Side-chain swaps in a minibinder against an ECF sigma factor

The target was an RNA polymerase sigma-70 factor of the ECF subfamily from Proteinivoraceae, possibly a single domain of it. The site was a mostly helical surface, with aromatic and aliphatic side chains set among charged ones.

Target sequence: MGEEILLERFKRGDETAFIIIYEKYFQDVYNFVSYSVTFEVSEDLTQEIFIKLYKSMTKFKGNCSLKTWIFNIARRTIYDWYRTKKSFLNIDDFSNTLINNKNPEDIVEDNEELRNLIDALKALKKEQRLVILLRKYHGFSIKETSEIMGYSEGKVKTILHRGIKNLREILETKELKGGGKGNWKKNT

Starting binder, 88 residues: MSKAVRRLQAKLANVRESVKRAKETRDYELAIKALFIANTAIFQTEKRIEYYKVTPEELEVLNEMLEELRELEQQMIDLFLEVKAEQQ

Co-folded model of the target and the binder:
Amino acid sequence: MGEEILLERFKRGDETAFIIIYEKYFQDVYNFVSYSVTFEVSEDLTQEIFIKLYKSMTKFKGNCSLKTWIFNIARRTIYDWYRTKKSFLNIDDFSNTLINNKNPEDIVEDNEELRNLIDALKALKKEQRLVILLRKYHGFSIKETSEIMGYSEGKVKTILHRGIKNLREILETKELKGGGKGNWKKNT
Amino acid sequence: MSKAVRRLQAKLANVRESVKRAKETRDYELAIKALFIANTAIFQTEKRIEYYKVTPEELEVLNEMLEELRELEQQMIDLFLEVKAEQQ
């Protein structure tokens, strides 16, 4: 089925088109949410995002890609959650809550670098984490990321630069604490 | 069974309850919510199998859960589309 035909059906509120779109983007959205909030709430927020998508199908005007529009809904829903969570929690404890709710397993022990990357991403400020995920994991352009976040392109570039710098610093610290195994790290 | 697998078993029970309620009410919003809960549980169960250590006994349980979850997912897709067609 052509992408244009599917999109036109979606814009008319066609329920079968919605199911096809949902199945196409569910994993990407769930991954984005899962790295942005605690494990316990990621399921609920993903459900909320797709309910919002269903109820707003006819509001999509095609002035950006459908994927960008879905991720804008996701970002807004994540930010609403952050606002509510701040109402119930001390702000200084927020990063620790995200880190402490991870599900590390024995398999990740053979991939210490992957585990360290996941932990480092979750330790970042939310703006830096989301911009890095959008740009580097989901492959959105600077322009698309600016549309999703509601930032200028310049602000996206600044947040991305700061976020990558912070991520690198965290990873370097974890490498030293993890025993570094010095000799296999020396020329990187 | 590990704690993580028992949590997934509890999620399946929640999916079953959500599916039952959607069928009883024929409410399309409940069908969509049950669909999303089932799909989330499928994804989490697949990740457990793919990225974590599981015993052979746990693997059998997780695979049986996936089979049921996919059936429940399809039932909610069918219900959602059926109820929406009736409203037209």

Nothing was measured in a laboratory: every structure was predicted, and every outcome was judged by computation.

At the start, binder helix 2 lay across target Y22, F26, Y30, Q47, F50 and I51, while helix 3 covered target E15 and I19. From helix 1, K11 formed a salt bridge with target E43. Each trial made swaps in the best binder so far, called the template, and was compared with it.

Trial 1 made the swap F43I in helix 2, where phenylalanine had rested against target Q27 and Y30. When F43I was introduced, predicted binding improved greatly. Isoleucine kept both neighbours and added target F26, which binder F36 and T40 now also reached. The smaller side chain probably let the helix settle closer, outweighing a lost salt bridge between binder E29 and target K55. This design became the template.

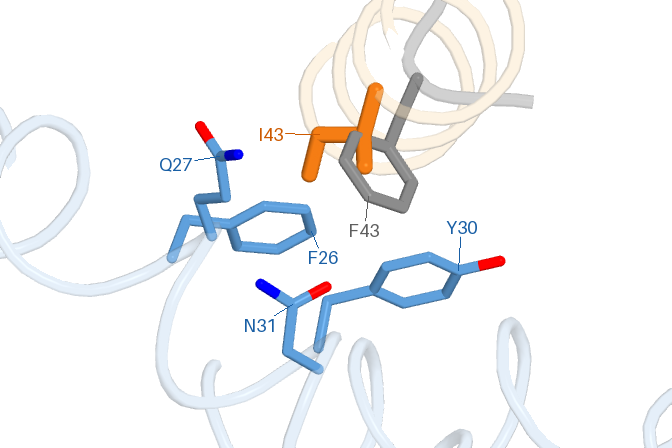
F43I with target F26, Q27, Y30 and N31, showing the old side chain in gray, the new one in orange and target residues in blue. Dashes in these pictures mark polar contacts in a single prediction; only those that persist from model to model count as bonds in the text.

Trial 2 made F36Y in helix 2, whose ring had sat among target F18, Y22, F26, Q47 and F50. After the swap, the binder was predicted to hold on far more loosely than the template. Tyrosine left target F18 and F50 for Y30, E43 and T46, suggesting that the pocket had no room for the added hydroxyl. F36 stayed.

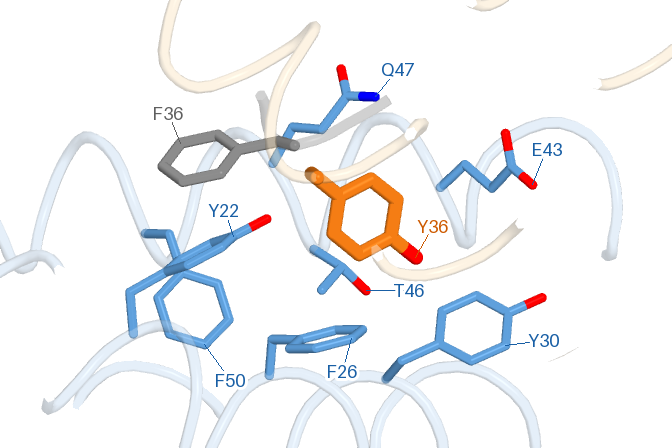
F36Y among target Y22, F26, Y30, E43, T46, Q47 and F50.

Trial 3 combined Y28L+T40Y in helix 2. Y28 had grazed target Y54, while T40 had touched target F26 and Y30 and hydrogen-bonded to E43. With the binder carrying both, its computed affinity fell sharply. The binder could not be placed reliably, so no new contacts could be read. Crowding by the large ring at position 40 was plausible but unproven, and both swaps were dropped.

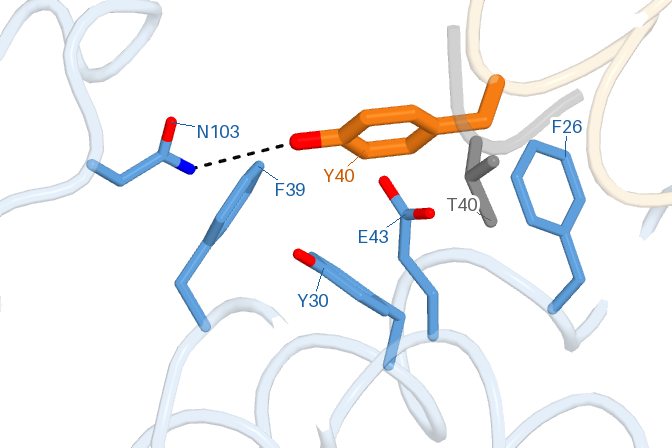
T40Y with target F26, Y30, F39, E43 and N103.

Trial 4 made E73P+L81A in helix 3, where E73 had hydrogen-bonded to target Y22 and L81 had leaned on target E15. With this pair, the design was predicted to rank far below the template. Neither new residue kept a steady contact. Proline lacks the backbone hydrogen-bond donor that a helix uses, and alanine has little reach, so either could have contributed. Neither was kept.

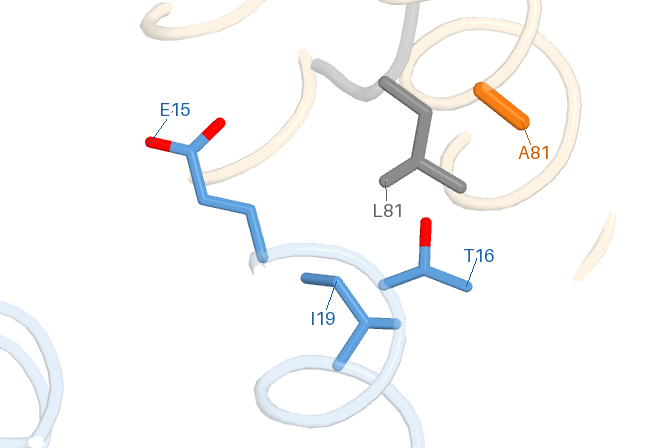
L81A near target E15, T16 and I19.

Trial 5 tested K33R+Y52M. K33 in helix 2 had lain against target I51, and the loop residue Y52 had touched target E105 and V108, hydrogen-bonding to the E105 backbone. When these swaps were introduced, predicted binding stayed about the same. Arginine only brushed target Q47 and I51, while methionine retained V108. The tyrosine hydrogen bond seemed dispensable, though the return of binder E29's salt bridge may have compensated. The template was unchanged.

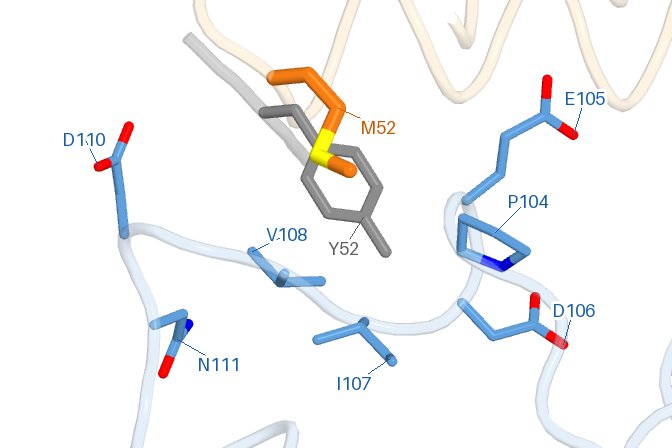
Y52M beside target P104 through V108, D110 and N111.

Trial 6 made Y52Q+E73M, replacing the loop tyrosine that met target E105 and V108 and the helix 3 glutamate bonded to target Y22. After these swaps, the modelled hold was much looser than the template's. Glutamine only skimmed target I107, E109 and D110, methionine found no steady partner, and binder I43 lost target Y30. Losing E73 was a suspect shared with trial 4, although neither trial isolated it. The pair was discarded.

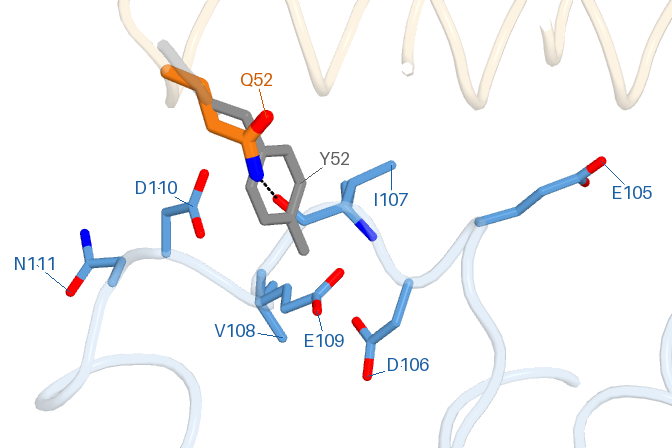
Y52Q beside target E105 through N111.

Trial 7 made R48Q in helix 2, where arginine had only just reached target V108. With glutamine there, the binder's expected affinity held steady. The new residue had no lasting contact, and the old one had probably contributed little. The template kept R48.

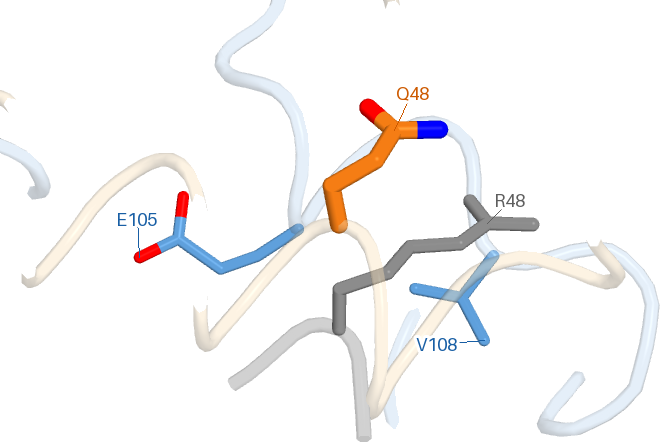
R48Q near target E105 and V108.

Trial 8 paired I43L+Y51L in helix 2. I43 had nestled against target F26, Q27 and Y30, while Y51 had touched target L114 and made a backbone hydrogen bond to N111. With both leucines, the design was predicted to rank alongside the template. All those contacts survived, suggesting that either aliphatic isomer fitted position 43 and that position 51 needed no ring. The swaps were not carried forward.

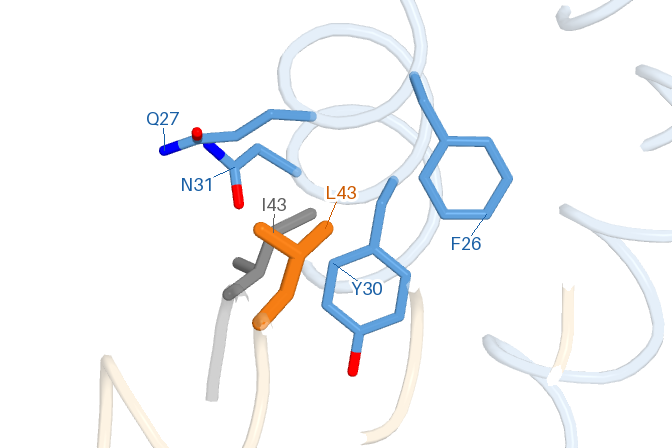
I43L with target F26, Q27, Y30 and N31.

Trial 9 made R7V+T40Y. R7 in helix 1 had touched target P104, and T40 had sat among target F26, Y30 and E43. Once the pair was introduced, predicted binding weakened greatly. The binder shifted: valine met target E105, tyrosine kept only target Y30, and binder F36 lost target F50. Together with trial 3, this pointed to excess bulk at position 40, although T40Y was never tested alone. The template stood.

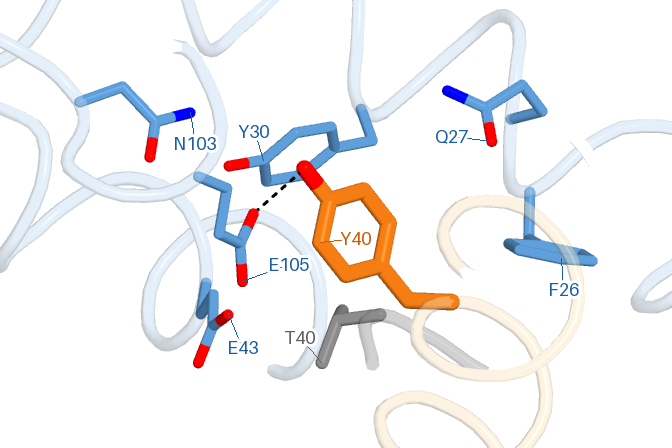
T40Y with target F26, Q27, Y30, E43, N103 and E105.

Trial 10 made A4L in helix 1, where alanine had no regular partner on the target. After the swap, the binder was modelled as holding on about as tightly as the template. Leucine reached target E105 and D106, but acidic side chains probably offered little to a hydrophobic one. A4 remained.

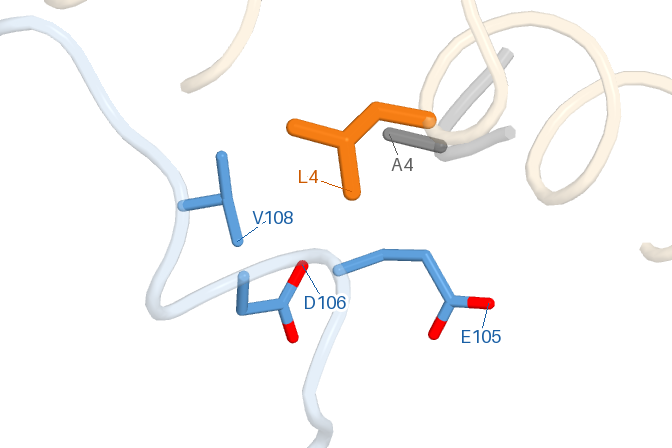
A4L near target E105, D106 and V108.

Trial 11 made K53N in the loop after helix 2, where lysine had touched target D110 and formed a backbone hydrogen bond with it. When the binder carried asparagine, its computed affinity was essentially unchanged. Asparagine also hydrogen-bonded to target D110, apparently an even exchange, and K53 was retained.

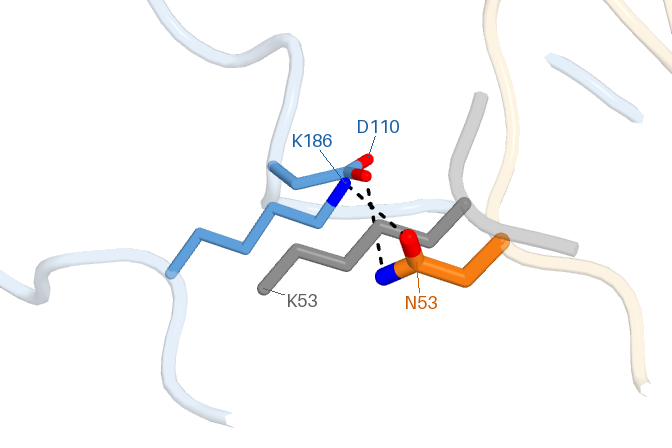
K53N with target D110 and K186.

Trial 12 combined L35M+I37S in helix 2. L35 had rested on target Y22, and I37 had made only glancing contact with target E43 and Q47. With these swaps, the design was predicted to rank above the template. Methionine spanned target I19 and Y22, with a backbone hydrogen bond to Y22. Serine hydrogen-bonded to target E43, while binder T40 lost its own bond there. Longer reach over a hydrophobic patch and a hydroxyl beside a carboxylate could each have helped. This design became the template.

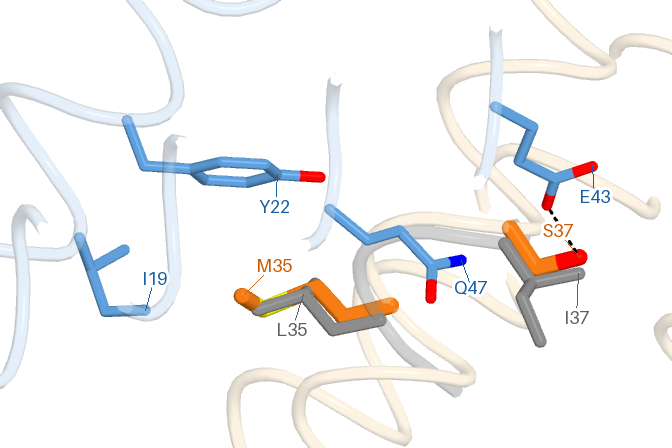
L35M+I37S with target I19, Y22, E43 and Q47.

Trial 13 made F36Q, replacing the helix 2 ring that now lay among target Y22, F26, Q47 and F50. When glutamine was introduced, predicted binding stayed about level. It touched the same residues, and binder E29 regained its salt bridge with target K55. Read beside F36Y, this suggested that fit mattered more than aromatic character, since a flexible amide can adapt where a longer, rigid ring cannot. The template kept F36.

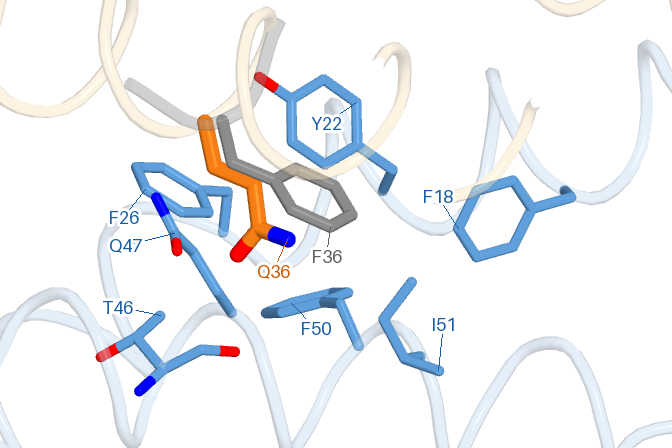
F36Q among target F18, Y22, F26, T46, Q47, F50 and I51.

Trial 14 made M35Y in helix 2, where methionine had covered target I19 and Y22. After the swap, the binder was predicted to hold on more loosely than the template. Tyrosine kept both neighbours and added a hydrogen bond to target E23, but the binder moved. Its S37 and N39 lost their hydrogen bonds to target E43 and Y22, respectively. Accommodating the ring probably cost more than the new bond returned, and M35 stayed.

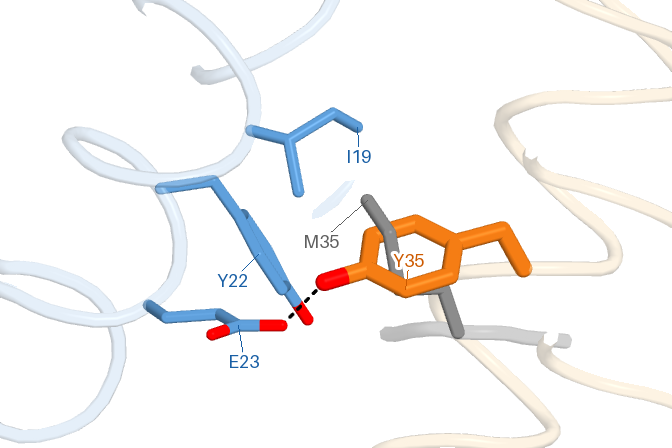
M35Y with target I19, Y22 and E23.

Trial 15 tested I32V+R48A in helix 2. I32 had touched target F18, and R48 had grazed target I107. With the binder carrying both, its expected affinity held steady. Neither shorter side chain stayed in contact with the target, which implied that the original contacts were worth little. The template was left as it was.

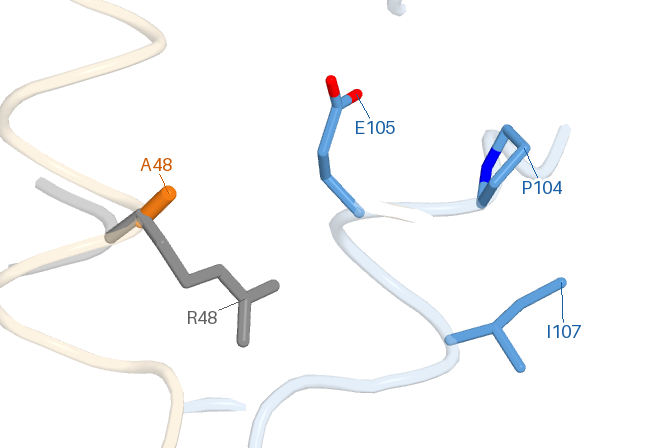
R48A near target P104, E105 and I107.

Trial 16 made T40I+L81R. T40 in helix 2 had met target Y30 and E43, and L81 in helix 3 had covered target E15 and I19. With this pair, the design was predicted to rank level with the template. Isoleucine added target F26, while arginine only brushed target T16 and I19. Isoleucine, branched like threonine, seemed compact enough for position 40, though a gain and a loss might have cancelled. Neither swap was adopted.

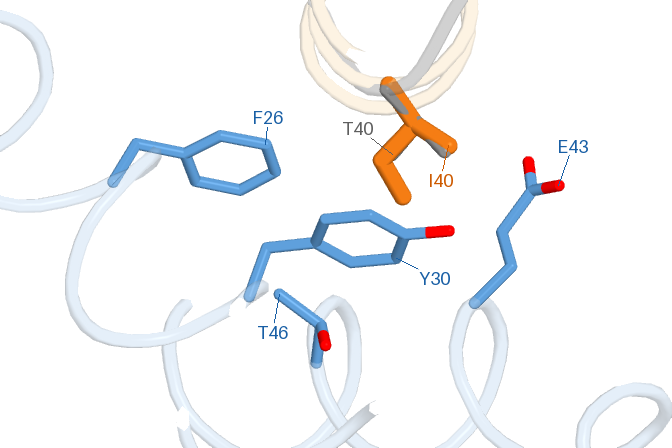
T40I with target F26, Y30, E43 and T46.

Trial 17 made I32L in helix 2, where isoleucine had leaned on target F18. When leucine was introduced, computed binding stayed about the same. It reached target I51 and Y54 as well as F18, while binder K33 lost target I51. As with valine, the amount of contact here seemed to matter little. I32 remained.

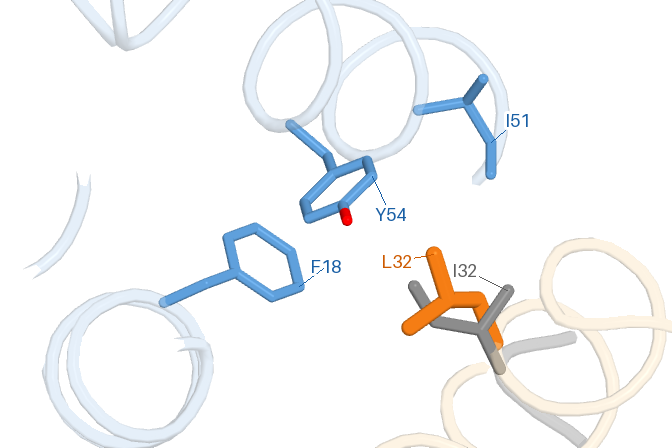
I32L with target F18, I51 and Y54.

Trial 18 made R7E in helix 1, where arginine had lain against target F39 and formed a salt bridge with target E105. After this charge reversal, the binder was predicted to hold on about as tightly as the template. Glutamate merely skimmed target P104. The contacts did not explain why losing the salt bridge cost so little, and R7 was kept.

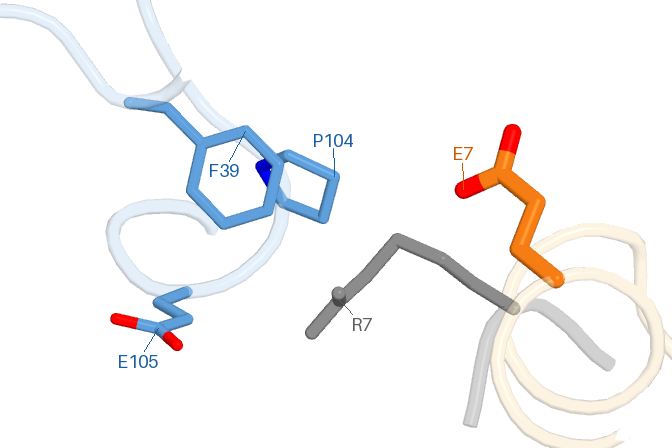
R7E near target F39, P104 and E105.

The best design overall was the template from trial 12, carrying F43I+L35M+I37S. It ranked far above the start in predicted binding, and its interface was modelled with confidence.

Its sequence: MSKAVRRLQAKLANVRESVKRAKETRDYELAIKAMFSANTAIIQTEKRIEYYKVTPEELEVLNEMLEELRELEQQMIDLFLEVKAEQQ

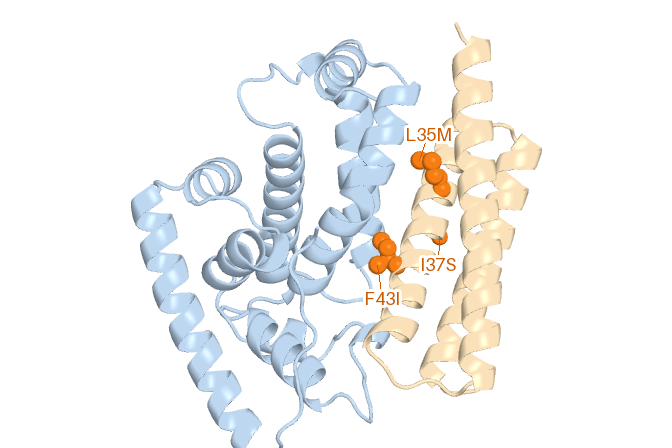
The whole final complex, with the target in pale blue, the binder in pale orange and the side chains that differ from the start as orange spheres.

The predictions favored a binder whose helix 2 fitted closely against target Y22, F26 and Y30. The clearest preference was for a medium aliphatic side chain over phenylalanine at binder position 43, with isoleucine and apparently leucine both serving. Position 36 accepted phenylalanine or glutamine, and position 40 suited compact threonine or isoleucine. Flexible methionine at 35, over target I19 and Y22, was favored together with a small hydrogen-bonding serine at 37, facing target E43.

Around that core, the best model kept hydrogen bonds from binder N39 and E73 to target Y22 and from binder Q44 to target Y30, plus the salt bridge from binder K11 to target E43. The binder's hydrophobic I77, F80 and L81 covered target I19. Binder positions 4, 32, 48 and 53 seemed indifferent to the swaps tried, even when contacts were added. The predictions disfavored tyrosine at 35 and 36 and, on the evidence of paired swaps only, tyrosine at 40 and the replacement of E73 by proline or methionine.